# Tuning a minibinder against a bacterial PTS EIIB domain

The target is a bacterial PTS EIIB type-3 domain-containing protein, and the binder is a 63-residue miniprotein.

Target sequence: MKKICWIFSINVRGMAPFGYSTTMNFRQAKLFQEKIKSLLPAEIETQFISYDISSNDIPAADLLIFNDMDSNYLSEEIKKQGIAVSFKDMVSGNTTVIKKTILNALNLGGI

Starting binder: SFYRAHYRFFQELEGKSYEEQRRIARRFYTRQIREAESEYMRDINKILYRQTLEDLREEAENQ

The predicted pose of the binder on its target:
């Protein structure tokens, strides 16, 4: 069982989330998240979080994901252990490209 | 900033009619597209504008 943790938004000590995905309205963000989960194999657990950047914790997962426009908010440790996905691909609904990127990063590119 | 402007934009839409929401969205995204710092950001704003209009239309149709 593989686990993905997607840093979907950012916060400071649990305050109101920010970051580029918050420019997607709630409906669009939810549809995107549901589409990603539906495209990935059932053996992959996918969690979308708001990450507290004042934290020293690195989310526990086999793969960390963040959108490319949020990179400057994230530590080098997060960026080394994760992959950036294109925010333009997210808002465009190019979820097949994103799926391929995820599967390749999990070393599952054949499925 | 880009995301904070969107937060205020979403708050401005609350409680408005569909026609007023559409006018607010047009004004907001016309400005965001004009002021975008790169072609990448301009393209993103155009996509967000289109999606916002579709969502507003669907919400109005489901009322």

The binder sits on two helices. From helix 1, F2, Y3, H6 and F10 cover the target's F18, G19, Y20, T23, N25 and Y73. Helix 3 runs from the target's M69, past F87, K88 and V91, to a polar patch at N25, R27 and Q28.

All structures and binding effects here are computed, and only experiments could confirm them. Each trial makes substitutions in the reference, the best binder so far.

## Trial 1: I44S + E58L

In helix 3, I44 rests against the target's F87 and K88, while E58 forms a salt bridge with its R27. Replacing both is predicted to weaken binding greatly, and no reliable pose emerges. Lost hydrophobic bulk or lost charge pairing could be responsible.

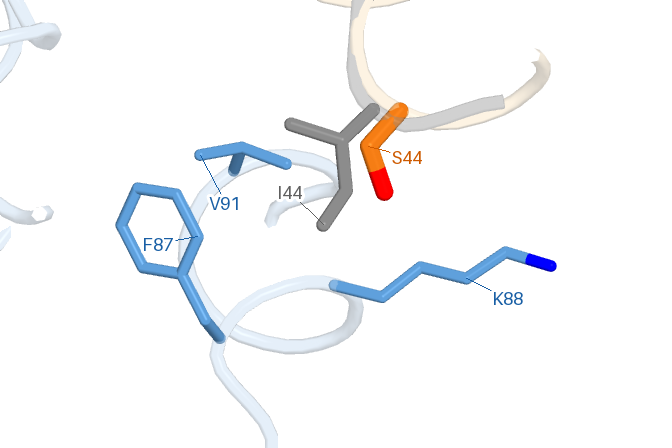
I44S laid onto the earlier pose near F87, K88 and V91, with the old side chain gray, the new one orange and target residues blue. These views use one predicted model apiece and draw its polar contacts as dashes; only those that persist from model to model count as bonds in the text.

## Trial 2: F10Y + I47F

F10 in helix 1 touches the target's T23 and N25, and I47 in helix 3 lies against its K88, V91 and S92. The result is a predicted loss, with the binder's placement uncertain. A rigid ring may crowd position 47, but the two effects cannot be separated here.

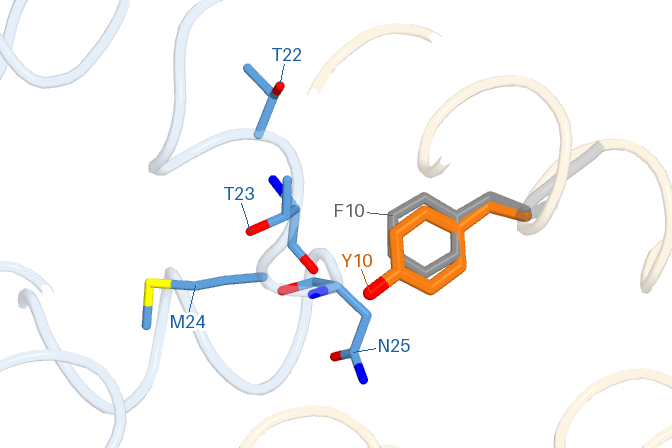
F10Y laid onto the earlier pose, with target T22 through N25.

## Trial 3: I47R

Now only I47 changes, above the target's K88, V91 and S92. Arginine is predicted to weaken binding sharply and yields no trustworthy pose. A positive charge probably suits neither the greasy V91 nor the similarly charged K88.

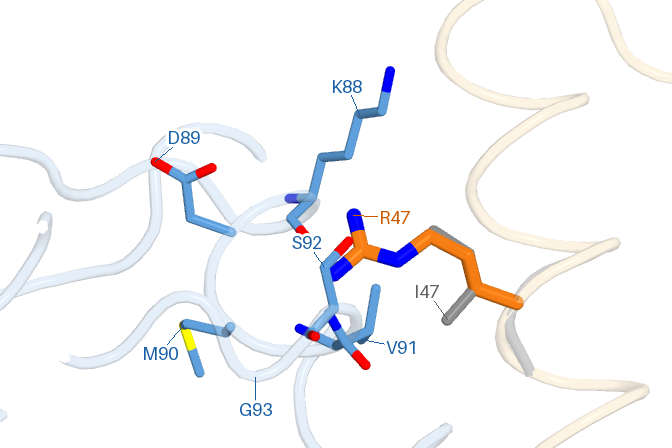
I47R laid onto the earlier pose, with target K88 through G93.

## Trial 4: I47V + E58P

I47, beside the target's V91, shrinks by a carbon, and E58, paired with its R27, becomes proline. A large predicted loss follows, again without a dependable pose. Valine may fall short of the surface, or proline may disrupt helix 3 as well as removing the salt bridge.

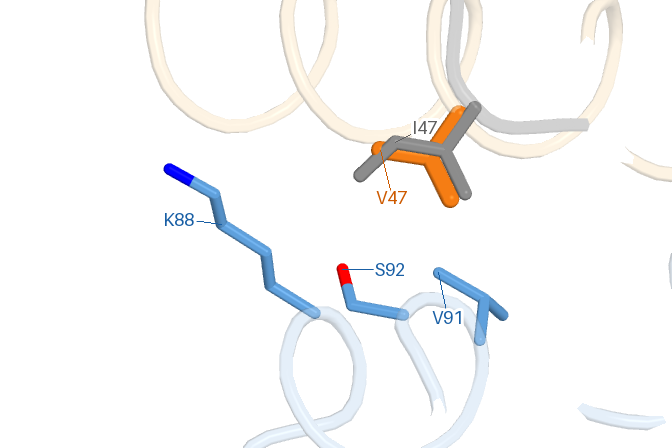
I47V with target K88, V91 and S92.

## Trial 5: Q51N

Q51 in helix 3 touches the target's Q28 and hydrogen-bonds to the backbone of its V91. Shortening it brings a large predicted gain, and this becomes the reference.

N51 keeps both interactions, while the binder's D55 now also leans against the target's R27. The contacts hardly explain so large an effect, though a shorter amide may make the same bond with less flexibility to give up.

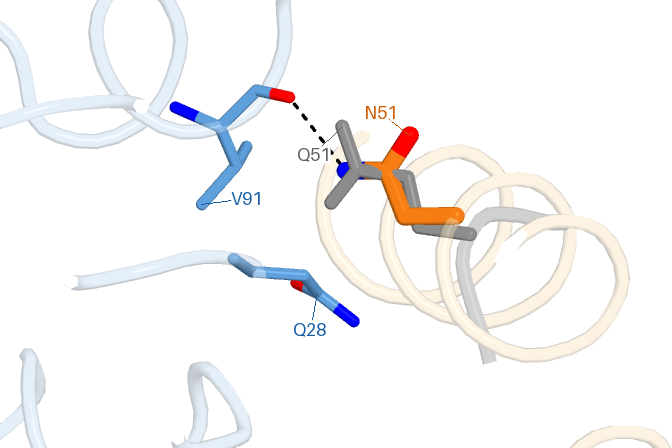
Q51N with target Q28 and V91.

## Trial 6: F10Y

F10, against the target's T23 and N25, gains a hydroxyl. Predicted binding is essentially unchanged, so the reference stays.

Y10 hydrogen-bonds to the backbone of both residues, while the binder's Y3 loses touch with the target's Y20. The new bonds may merely replace bonds to water. This also casts suspicion on I47F in trial 2, although the reference then differed.

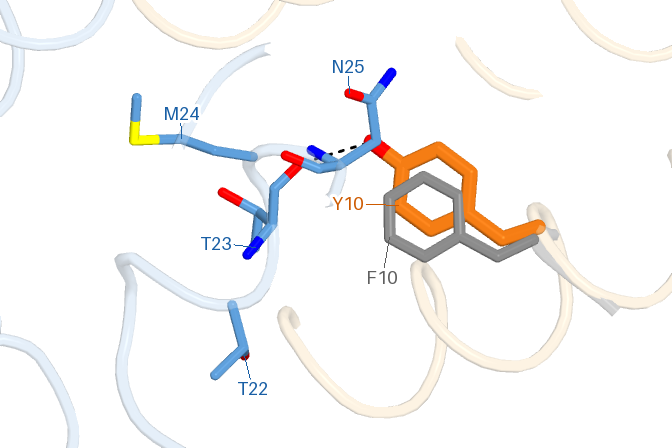
F10Y with target T22 through N25.

## Trial 7: I47M + L48M

Both I47 and L48 touch the target's V91, with I47 also meeting its K88 and S92. Two methionines are predicted to weaken binding substantially.

Yet M47 keeps its partners, M48 adds the target's T23, and the binder's I44 reaches V91. These contacts do not explain the loss; flexible chains may simply fit less snugly than branched ones.

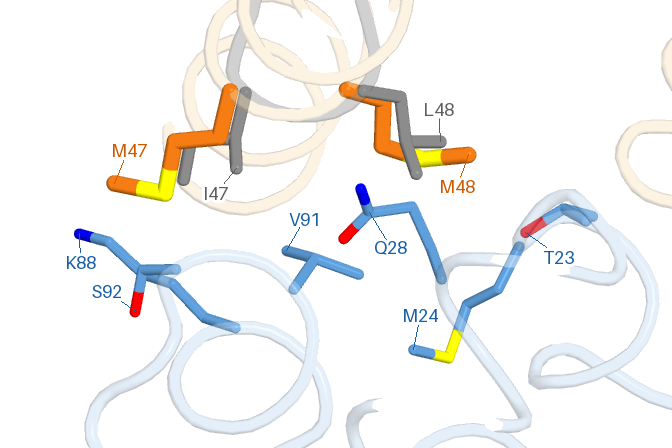
I47M + L48M with target T23, M24, Q28, K88, V91 and S92.

## Trial 8: T52Q

T52 in helix 3 only grazes the target's N25. Glutamine is predicted to strengthen binding and is carried forward.

Q52 hydrogen-bonds to N25, probably because its longer side chain spans the gap. The gain comes even though the binder's Y3 loses its contacts with the target's G19 and Y20 and its hydrogen bond to Y73.

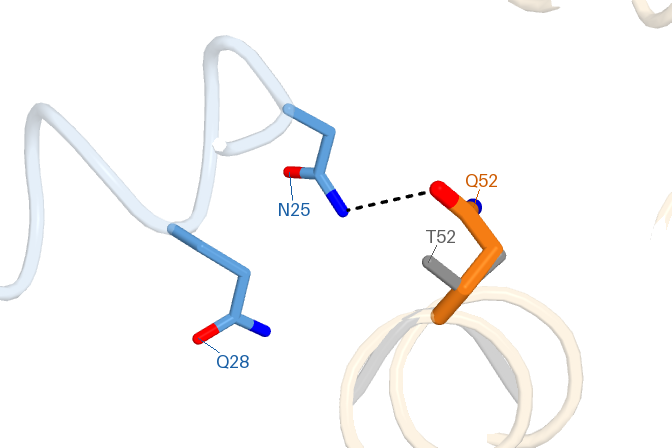
T52Q with target N25 and Q28.

## Trial 9: I47M

I47, over the target's K88, V91 and S92, becomes methionine alone. The prediction shows no real change, and isoleucine stays.

M47 meets the same residues. Elsewhere, the binder's Y3 and D55 gain hydrogen bonds while its Y40 loses some. A flexible hydrophobic chain seems acceptable here, which points to L48M, or the combination, as the trouble in trial 7.

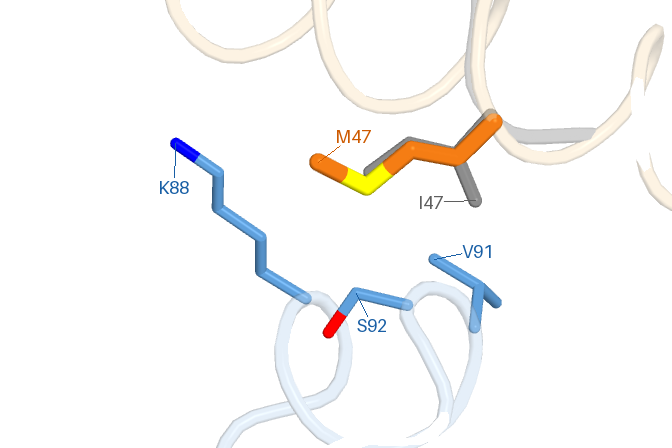
I47M with target K88, V91 and S92.

## Trial 10: F10Y + M41L + I44A + N51P

Here F10 touches the target's M24 and N25, M41 its Y20 and M69, and I44 its F87 and K88. N51 bonds to the target's V91 backbone. The set produces a heavy predicted loss and no credible pose. Alanine removes hydrophobic bulk, and proline removes the amide and may kink helix 3, but neither is isolated.

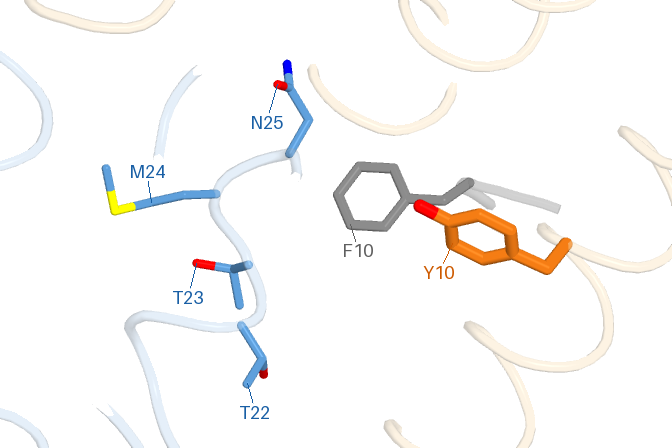
F10Y laid onto the earlier pose, with target T22 through N25.

## Trial 11: Y40D + D55Y

Y40 in helix 3 hydrogen-bonds to the target's D68, S86 and K88 backbone and touches M69. D55 forms a salt bridge with the target's R27. Predicted binding holds about level, so neither substitution is kept.

D40 pairs with the target's K88, Y55 lies along its N25, R27 and Q28, and the binder's Y3 again bonds to target Y73. Either both sites are tolerant or the effects cancel.

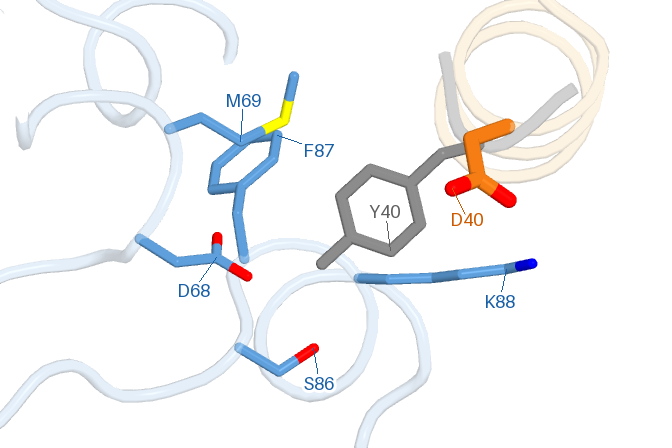
Y40D with target D68, M69, S86, F87 and K88.

## Trial 12: Y40E + E59M

Y40 has its hydrogen bonds around the target's D68, S86 and K88, whereas E59, late in helix 3, makes no lasting contact. The pair gives a predicted gain and enters the reference.

E40 has no stable partner, but M59 settles against the target's R27, plausibly along its hydrocarbon stem. The binder's I44 also reaches target M69, and its D55 bonds to N25. Tyrosine at 40 looks dispensable, though neither substitution earns sole credit.

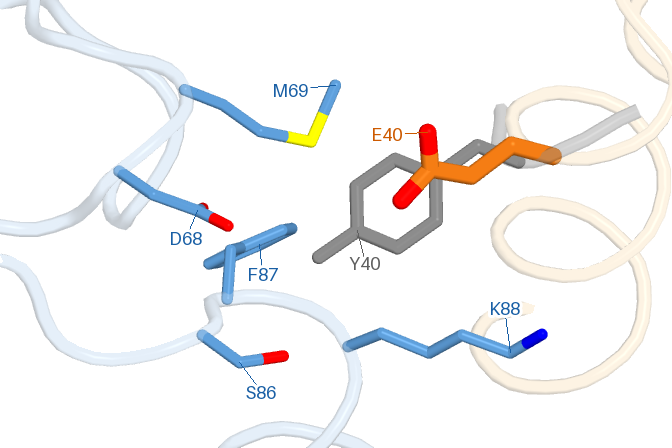
Y40E with target D68, M69, S86, F87 and K88.

## Trial 13: Y3Q + I47K

Y3 in helix 1 touches the target's F18, and I47 its K88 and V91. These substitutions are predicted to weaken binding severely, leaving the pose unresolved. Lysine probably repeats arginine's charge problem at 47, and losing the ring at 3 may add to it.

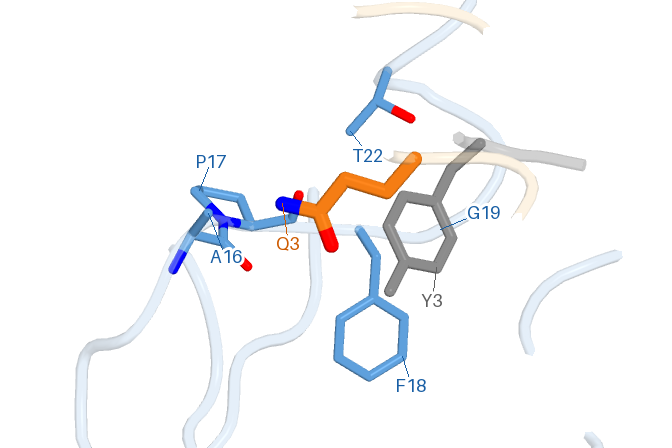
Y3Q laid onto the earlier pose, with target A16 through G19 and T22.

## Trial 14: Q52K + M59E

Q52 by now only brushes the target's N25 and Q28, while M59 rests on its R27. The outcome is a predicted loss.

K52 scarcely reaches N25 and E59 finds no steady partner, although the binder's E58 regains its salt bridge with R27. This fits a useful role for methionine at 59, but lysine near the positive R27 could also be costly.

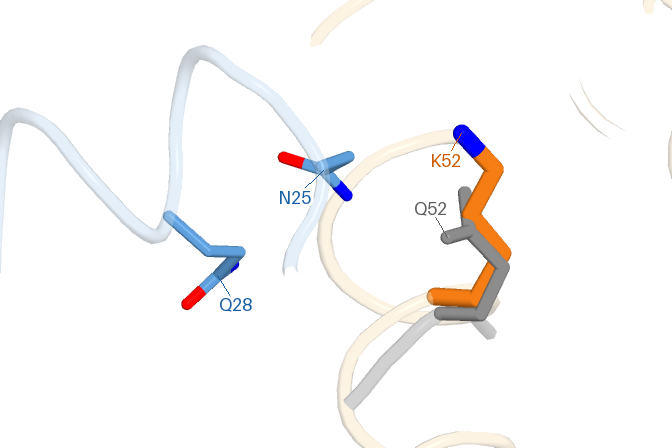
Q52K with target N25 and Q28.

## Trial 15: F2L + Y3F + F10G + I44L

In helix 1, F2 touches the target's Y20 and T23, Y3 its F18, and F10 its T23, M24 and N25. I44 meets the target's M69, F87 and K88. Together the substitutions are predicted to strengthen binding, and all are kept.

L2 and L44 retain their predecessors' partners, and G10 makes no steady contact. F3 spreads across the target's F18, G19, Y20, T23 and Y73. Without the hydroxyl, the ring may nestle better among these aromatics, though its contribution is not isolated.

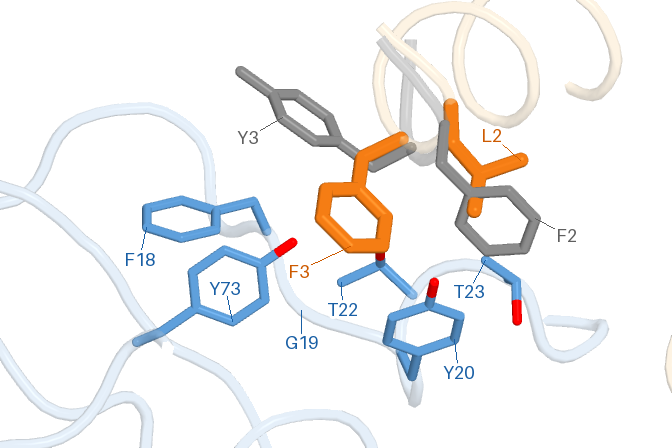
Y3F + F2L with target F18, G19, Y20, T22, T23 and Y73.

## Trial 16: L2Y + F3L + N51F + M59S

L2 and F3 cover the patch around the target's Y20 and T23, N51 bonds to its V91 backbone and Q28, and M59 touches its R27. The predicted loss is large, with no convincing pose. Phenylalanine cannot make the side-chain hydrogen bond at 51, and positions 3 and 59 lose bulk, so several causes are plausible.

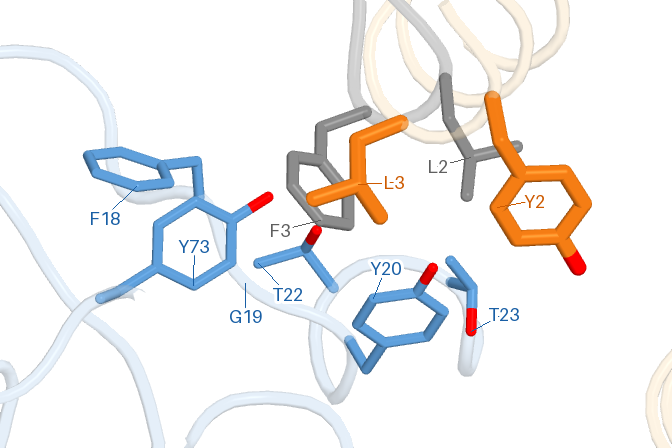
F3L + L2Y with target F18, G19, Y20, T22, T23 and Y73.

## What this target wants

The best design comes from trial 15 and carries F2L + Y3F + F10G + Y40E + I44L + Q51N + T52Q + E59M. It has a confidently modelled interface and a large predicted gain over the start.

Final binder: SLFRAHYRFGQELEGKSYEEQRRIARRFYTRQIREAESEEMRDLNKILYRNQLEDLREMAENQ

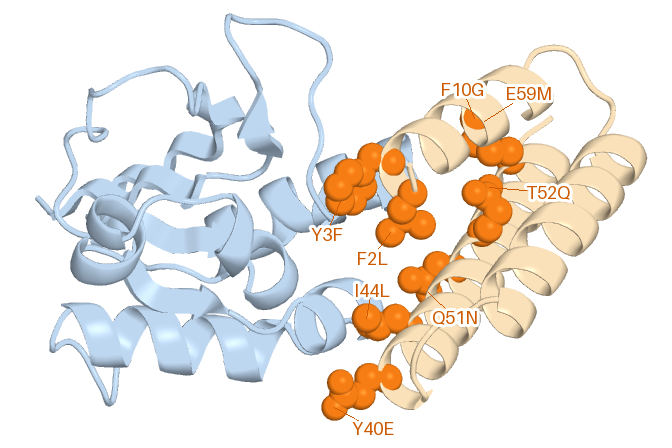
The final complex, with the target pale blue, the binder pale orange and side chains that differ from the start as orange spheres.

The predictions favor hydrophobic side chains over two patches. Binder L2 and F3, supported by H6 and M41, cover the target's surface around F18, Y20, T23 and Y73. Leucine or isoleucine at 44, isoleucine or methionine at 47, and leucine at 48 cover its M69, F87, K88 and V91.

Farther along helix 3, they favor amides: asparagine at 51 for the target's V91 backbone and glutamine at 52 near its N25, the only gains traced to single substitutions. Binder D55 and M59 engage the target's R27, although tyrosine at 55 was tolerated in combination. Positions 10 and 40 appear not to need their rings.

The clearest thing to avoid is positive charge at 47. Small residues at 44, methionine at 48, loss of the ring at 3 and prolines in helix 3 also accompany predicted losses, though always alongside other substitutions.